The starting design is a 92-residue minibinder that lays its first helix across its target, an addiction module antidote protein from Acetobacteraceae. A neighbouring strand and a second helix add contacts at the edges.

Target sequence: MKTSGLDVFDGVKAAQDPRIQEELLNMAWADGDAAAFAHALSVIARAQGADDIAKEALSEKGDLDLTGLFRIMSALGIKVTFHAAD

Starting binder: QVRIIIEARSKDDGTSPHPKFRLKRNKDGRITLRKFSYEKSDKSPRIYITVALILLWILVKHNGKISAEELVDTLEEQLELNNFDPIVELEQ

The predicted pose of the binder on its target:
């Protein structure tokens, strides 16, 4: 069994799911909450075993520039697409 | 559209942010979370993200086919298992 037939929350396993990653990041992005977005990135990074990336995301709270953001998201396998409103 | 109001108090420090989430079903059947409000602080992002992660995990496991009552019951159970003191309400 691996198991994962149990209906108990597993934060590491949940944060490995691309659908959850997408909704979590989109929610924080839409809210404009930089601290929440950085924490979501760190959670996703830890779920992939990328502890150094997770520390980088949190240690620069409020200081994450666009270059750093793109690098972290690319390293985690996260792609960003923009859609202009009508 | 269903609004879920969650009071999730950490048992360790007595701080009690009140994240509120509004659920919306998209045309493709996916449910999108939207945060309504919580007390802003540097420490609340952990609570906000943790509760959102639990909620998303429940929604994904049910493929977006879960009743609001069942969602609330499941969410309360999972919050307790994660050391929160939950108060969860539905608003229609």
């Amino acid at each position: 069994m691996k198991t994962s037939g149990l209906d108990v929350f597993d934060g590491v396993k949940a944060a490995q799911d691309p659908r959850i990653q997408e909704e979590l990041l989109n929610m924080a992005w839409a809210d404009g909450d930089a601290a929440a977005f950085a924490h979501a990135l760190s959670v996703i990074a830890r779920a992939q075993g990328a502890d150094d990336i997770a520390k980088e995301a949190l240690s620069e709270k409020g200081d994450l520039d666009l270059t750093g953001l793109f690098r972290i998201m690319s390293a985690l396998g996260i792609k960003v697409t923009f859609h202009a409103a009508d | 559209q269903v609004r879920i109001i969650i009071e999730a108090r950490s048992k360790d420090d007595g701080t009690s942010p009140h994240p509120k989430f509004r659920l919306k079903r998209n045309k493709d059947g996916r449910i999108t979370l939207r945060k309504f409000s919580y007390e802003k602080s540097d420490k609340s992002p952990r609570i906000y993200i943790t509760v959102a992660l639990i909620l998303l995990w429940i929604l994904v496991k049910h493929n977006g086919k879960i009743s609001a009552e069942e969602l609330v019951d499941t969410l309360e159970e999972q919050l307790e298992l994660n050391n929160f003191d939950p108060i969860v309400e539905l608003e229609q």

Along that first helix, the binder's Tyr48, Ile49 and Leu56 rest against target helices, while Leu53, Ile54 and Trp57 gather around the target's Phe9, in a loop. Salt bridges link the binder's Arg30, Lys35 and Lys61 to the target's Glu23, Asp33 and Asp7, respectively.

Every structure and binding outcome here is a computer prediction, and none has been measured. Each round mutates the reference, the best binder so far.

## Round 1: Positions 46, 49, 57 and 82

What do R46H, I49H, W57I and N82L do together?

Result: Predicted affinity falls sharply, and the starting design remains the reference. The model finds no reliable pose, so the new contacts are unknown. Plausibly, polar histidine suits the pocket of target Leu24, Ala36, His39 and Ala40 less well than isoleucine, and Ile57 covers less than tryptophan.

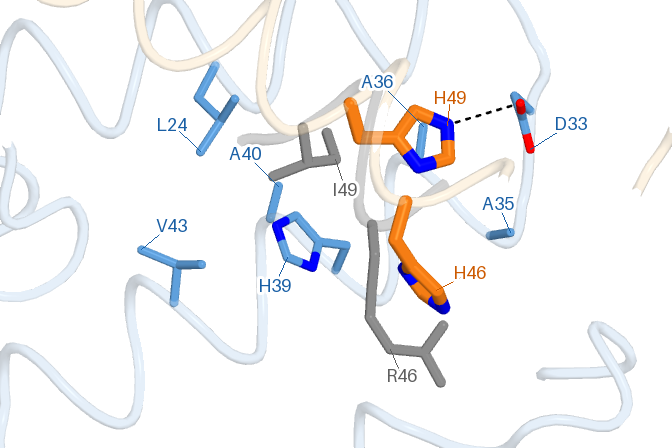
I49H and R46H near target Leu24, Ala36, His39 and Ala40, with old side chains gray, new ones orange and target residues blue. Throughout, dashed lines are the polar contacts of just the one model drawn; the text counts only contacts that most of the models share.

## Round 2: Positions 30, 57, 78 and 82

How does the binder fare with R30H, W57M, Q78M and N82F?

Result: It is less likely to bind, by the model, and the set is dropped. Trp57 spans target Asp7, Val8, Phe9 and Ala14, whereas methionine reaches only Phe9. Binder Gln78's hydrogen bonds to the target backbone go too, as does Arg30's salt bridge. Phe82's new contacts with the target loop apparently cannot compensate.

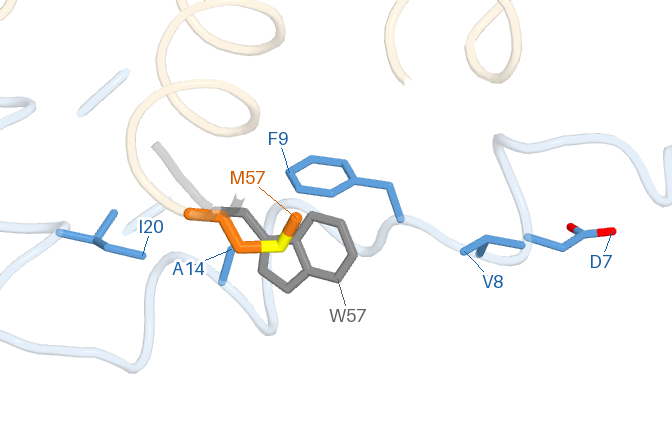
W57M beside target Asp7, Val8, Phe9 and Ala14.

## Round 3: Positions 31, 38, 46 and 82

What about I31H, Y38R, R46L and N82I?

Result: These are predicted to weaken binding and are not kept. Binder Ile82 gains contact with target Phe9, but Arg38 loses tyrosine's hydrogen bond to target Asp33, and Leu46 only grazes target His39. The pose also shifts, making blame hard to assign.

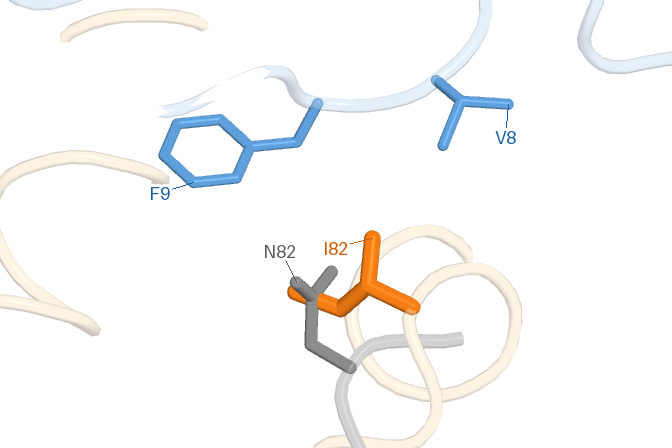
N82I beside target Val8 and Phe9.

## Round 4: Positions 30 and 48

What happens with R30K and Y48V?

Result: Predicted affinity is essentially unchanged, so the reference stays. The salt bridge to target Glu23 disappears, along with binder Tyr48's contacts with target Met27, Asp31 and Ala36. A new salt bridge from binder Lys40 to target Asp33 may offset those losses.

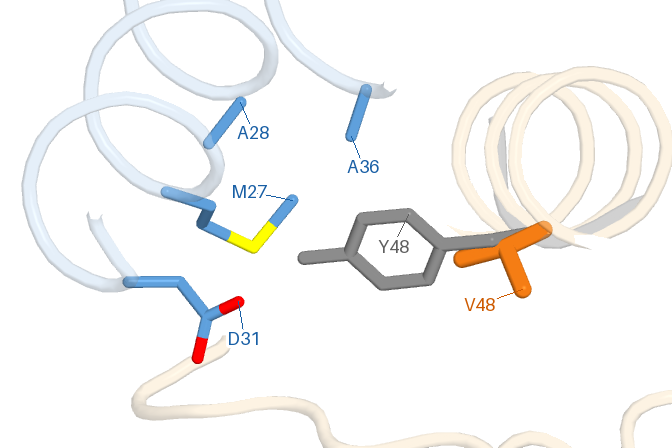
Y48V near target Met27, Asp31 and Ala36.

## Round 5: Positions 33, 48, 49 and 73

How do L33I, Y48W, I49V and D73E play out?

Result: Predicted affinity increases, and all four enter the reference. Binder Trp48 gives up tyrosine's hydrogen bond to target Asp31 but spreads over Leu24 as well as Met27 and Ala36. Its broad ring may suit this nonpolar patch, though its effect is not isolated. The smaller Val49 touches target His39 and Val43, Ile33 keeps the contact with target Met27, and Glu73 makes no lasting contact.

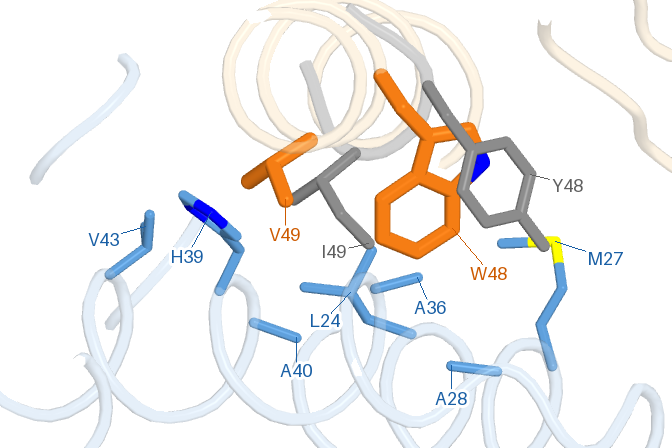
I49V and Y48W among target Leu24, Met27, Ala36, His39 and Val43.

## Round 6: Positions 33, 45, 46 and 49

What follows from I33D, P45V, R46Q and V49L?

Result: The model makes binding less likely, and the reference holds. Binder Val45 and Leu49 actually touch more of the target than their predecessors. The likelier cost is at binder position 33, where a charged aspartate abandons isoleucine's hydrophobic contact with target Met27.

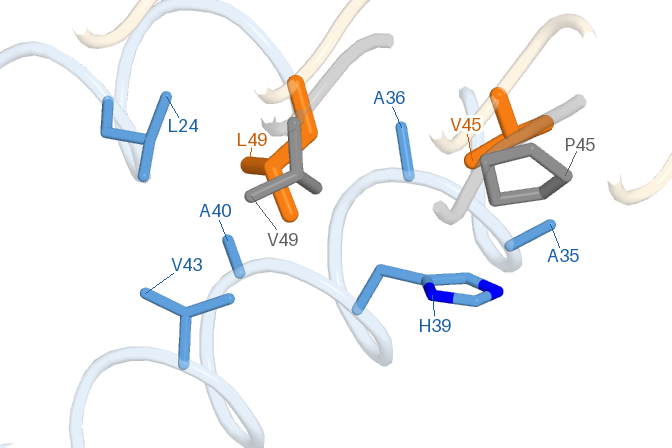
V49L and P45V against target Leu24, Ala35, Ala36, His39 and Ala40.

## Round 7: Positions 49 and 54

What if V49Y is paired with I54W?

Result: The pair is predicted to weaken binding greatly and is discarded. No dependable pose emerges. Crowding is a reasonable guess, since bulky rings replace compact side chains facing target His39 and Val43 at one site and Phe9 at the other.

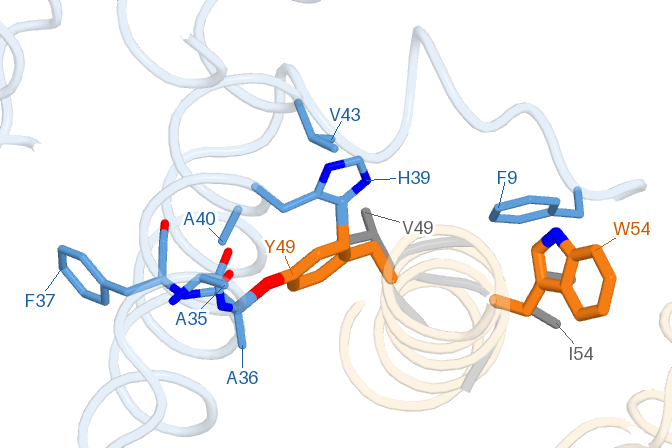
V49Y and I54W near target Phe9, His39 and Val43.

## Round 8: Positions 21, 54, 56 and 61

Where do F21L, I54V, L56V and K61V lead?

Result: Predicted affinity decreases, so none is kept. Binder Val56 still meets target Ile20 and Glu23 but falls short of Leu24 and Met27, which leucine reaches. Val61 cannot replace lysine's salt bridge to target Asp7. Either loss could matter, while Val54 stays against target Phe9.

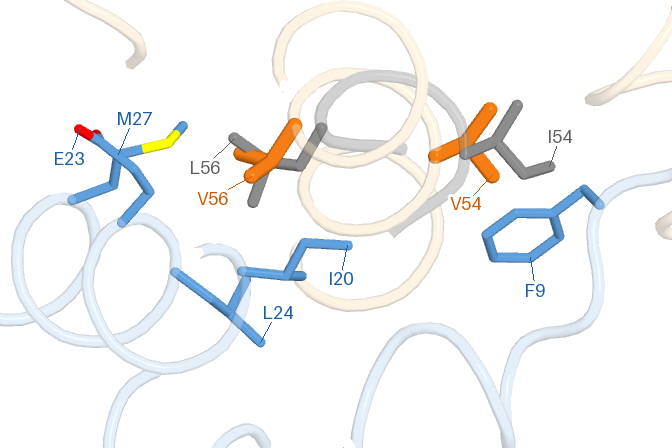
L56V and I54V with target Phe9, Ile20, Glu23, Leu24 and Met27.

## Round 9: Positions 54 and 77

Do I54M and E77R change the picture?

Result: The binder is about as likely to bind as before, by the model, and the reference stands. Flexible, nonpolar Met54 takes over isoleucine's contact with target Phe9. Position 77 only skims the start of the target chain with either charge.

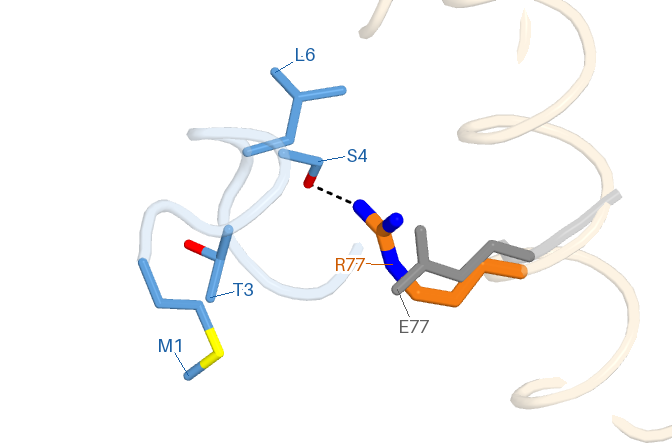
E77R near target Thr3, Ser4 and Leu6.

## Round 10: Positions 36, 38 and 60

What is the effect of F36M, Y38N and V60R?

Result: The trio is predicted to strengthen binding and becomes part of the reference. Binder Arg60 keeps valine's contacts with target Arg19 and Ile20 and adds a salt bridge to Asp17. That bridge may outweigh both the like charge of target Arg19 and the loss of steady contacts at binder positions 36 and 38. Binder Lys35 also settles against target Met27 and Asp31.

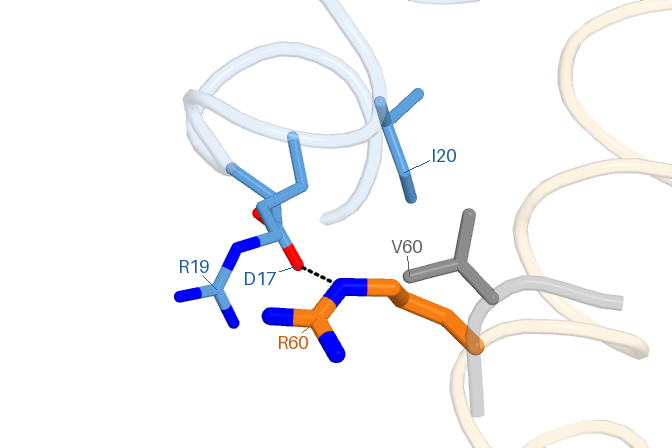
V60R beside target Asp17, Arg19 and Ile20.

## Round 11: Positions 35, 37, 54 and 78

How does the model respond to K35M, S37D, I54Q and Q78M?

Result: Predicted affinity drops steeply, and the set is rejected. Binder Lys35's salt bridges to target Asp31 and Asp33 vanish, as does Ser37's hydrogen bond to Asp31, and the pose moves. Removing a positive charge and adding a negative one probably suits this acidic patch poorly. Met78 also forfeits glutamine's hydrogen bond to the backbone of target Asp7.

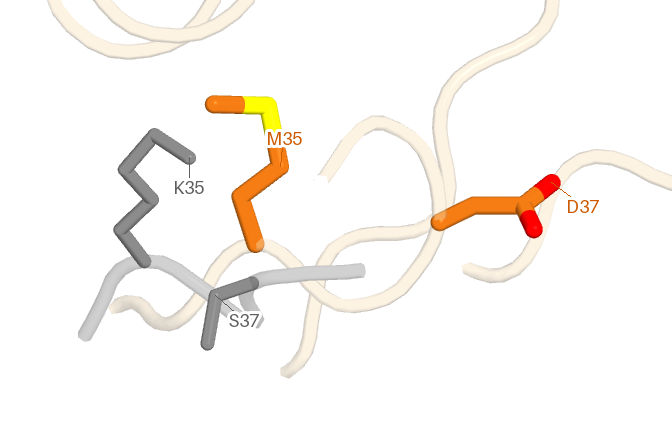
K35M and S37D, with the old binder laid onto the new pose and no target residue close enough to draw.

## Round 12: Positions 45 and 50

What comes of P45Q with T50E?

Result: Binding becomes more likely, by the model, and both are carried forward. Binder Gln45 retains proline's contacts with target Ala35 and His39, adds Ala36, and hydrogen bonds to Asp33 through its amide. Glu50, like threonine, only brushes target Phe9, so the glutamine is the more plausible contributor.

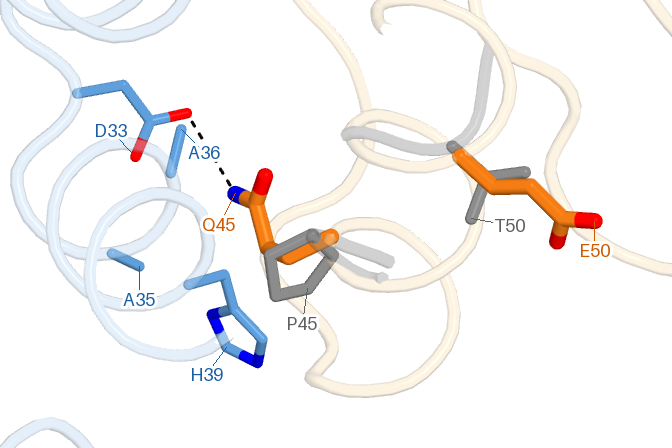
P45Q and T50E, shown with target Asp33, Ala35, Ala36 and His39.

## Round 13: Positions 17, 49 and 74

What do P17A, V49I and T74A bring?

Result: Predicted affinity rises, and this becomes the reference. Binder position 49 returns to isoleucine, which nestles among target Leu24, Ala36, His39 and Ala40, where valine meets only His39 and Val43. The extra carbon probably fills the pocket better. Neither new alanine touches the target steadily, though indirect effects are possible.

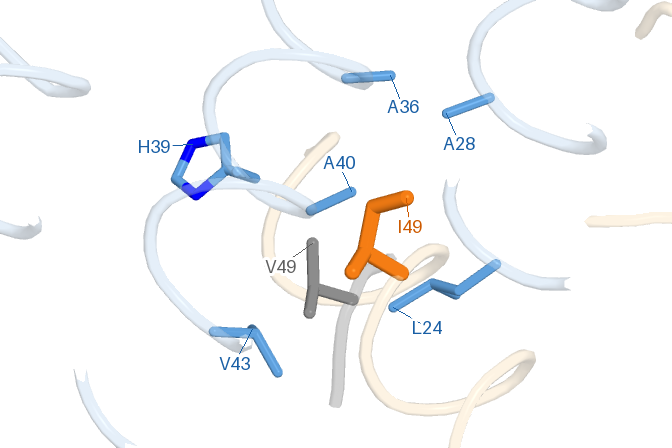
V49I among target Leu24, Ala36, His39, Ala40 and Val43.

## Round 14: Positions 35, 45 and 56

How do K35E, Q45A and L56I fare?

Result: They are predicted to weaken binding severely, and the reference is unchanged. Binder Glu35 turns a salt bridge with target Asp31 into a likely repulsion, and Ala45 cannot hydrogen bond to target Asp33. Ile56 keeps leucine's partners, so suspicion falls on the acidic patch.

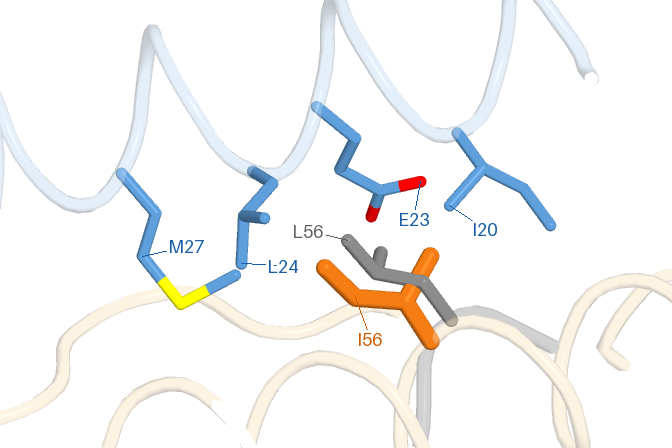
L56I against target Ile20, Glu23, Leu24 and Met27.

## Round 15: Positions 56 and 77

What difference do L56M and E77Y make?

Result: Predicted affinity holds roughly level, and neither is adopted. Binder Met56 covers target Ile20, Glu23, Leu24 and Met27 just as leucine does, suggesting that either chain fits. Tyr77 loses only a glancing contact with target Leu6.

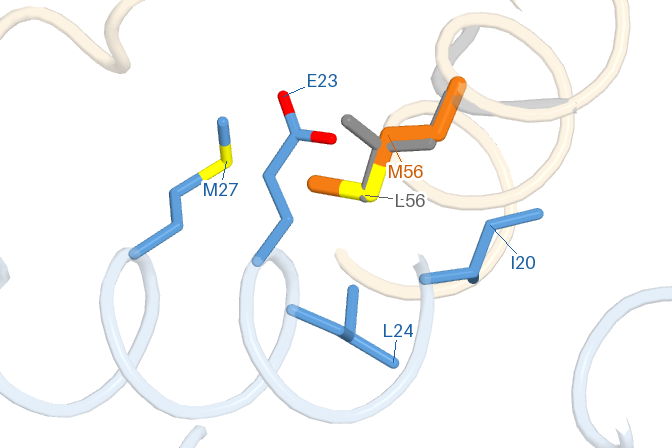
L56M against target Ile20, Glu23, Leu24 and Met27.

## Round 16: Positions 46, 54, 57 and 61

What happens under R46S, I54V, W57V and K61S?

Result: This binder is less likely to bind, by the model, and is set aside. Its Ser46 gains hydrogen bonds to target His39, but Val57 retains only Phe9 of tryptophan's partners, and Ser61 loses the salt bridge to target Asp7. Binder Gln45's hydrogen bond goes as well. The losses appear to outweigh the gains.

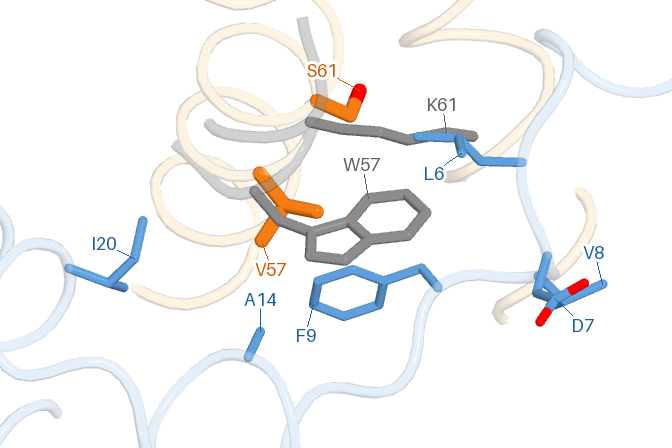
W57V and K61S near target Asp7, Val8, Phe9 and Ala14.

## Round 17: Positions 56, 57 and 61

And L56F, W57D and K61M?

Result: Predicted affinity decreases by a wide margin, leaving the reference in place. Binder Phe56 keeps leucine's partners, but Asp57 touches only target Phe9, and Met61 lets go of target Asp7. Trading a large ring for a negative charge beside this largely nonpolar loop is probably costly.

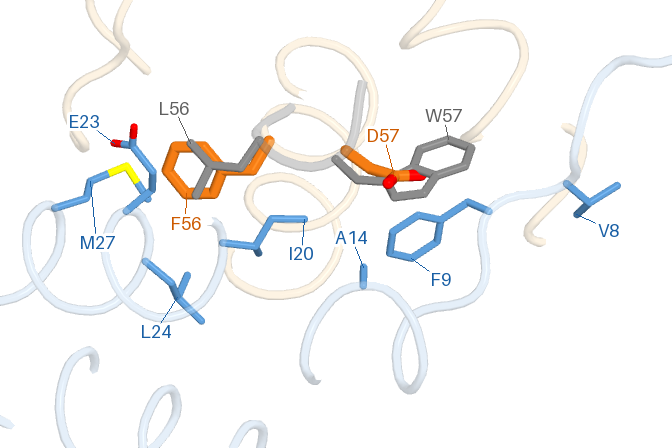
L56F and W57D with target Val8, Phe9, Ala14, Ile20 and Leu24.

## Round 18: Positions 46, 52 and 56

What results from R46L, A52W and L56Y?

Result: The combination is predicted to weaken binding and is not retained. Binder Trp52 extends from alanine's contact with target Met27 to Ile20, Glu23 and Leu24, while Tyr56 loses Leu24 and Met27. The two rings may compete for one surface. Binder Gln45 also loses its hydrogen bond to target Asp33.

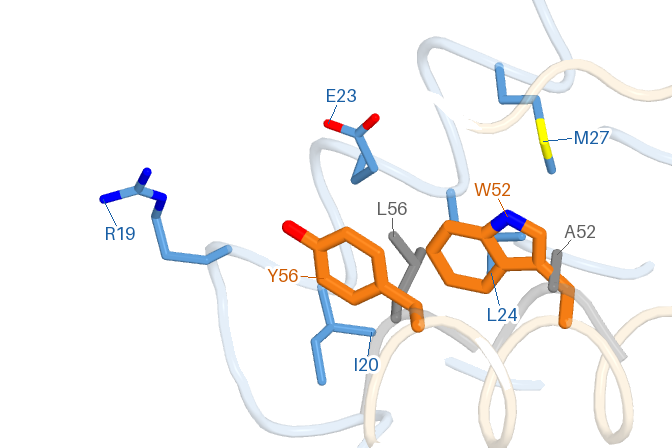
L56Y and A52W near target Ile20, Glu23, Leu24 and Met27.

## Round 19: Positions 54, 60 and 77

How do I54F, R60A and E77D turn out?

Result: Binding is much less likely, by the model, and the reference stays. Binder Ala60 loses the salt bridge to target Asp17 and scarcely reaches Ile20. Phe54 still meets target Phe9, but its bulk may disturb the neighbourhood, since binder Gln78 and Leu81 lose contacts with the same loop.

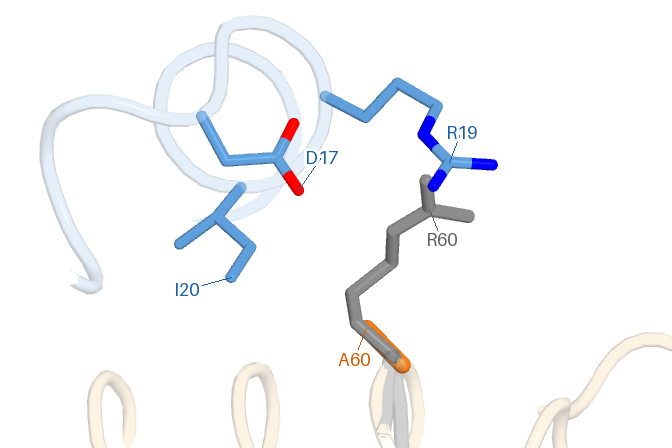
R60A beside target Asp17, Arg19 and Ile20.

## The final design

The best design is the one from round 13, predicted to bind far more strongly than the start, with a confidently modelled interface. It carries P17A, L33I, F36M, Y38N, P45Q, Y48W, T50E, V60R, D73E and T74A, with position 49 back at isoleucine.

Final binder: QVRIIIEARSKDDGTSAHPKFRLKRNKDGRITIRKMSNEKSDKSQRIWIEVALILLWILRKHNGKISAEELVEALEEQLELNNFDPIVELEQ

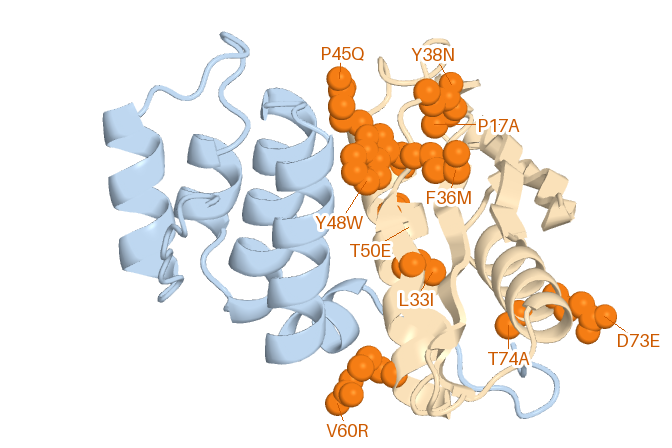
The final complex, with the target pale blue, the binder pale orange and side chains that differ from the start as orange spheres.

## What this target wants

Mutations always came in groups, so these preferences are inferences. The predictions favor a hydrophobic face on the binder's first helix: tryptophan at 48 over target Met27 and Ala36, isoleucine at 49 between target Leu24 and His39, and leucine or methionine at 56 along target Ile20 and Leu24. Around target Phe9, they favor keeping Leu53 and Trp57, with isoleucine or methionine at 54.

At the rim, they favor binder side chains that complement the target's aspartates: Lys35 for Asp31, Gln45 for Asp33, Arg60 for Asp17 and Lys61 for Asp7. Binder Gln78 adds hydrogen bonds to the backbone of the target's loop.

The predictions disfavor sets that replace the binder's Trp57, remove those rim partners, add acidic residues at 33, 35 or 37, or put rings at 49, 52, 54 or 56. More contact at one position is no guarantee of higher predicted affinity, especially when contacts are lost elsewhere.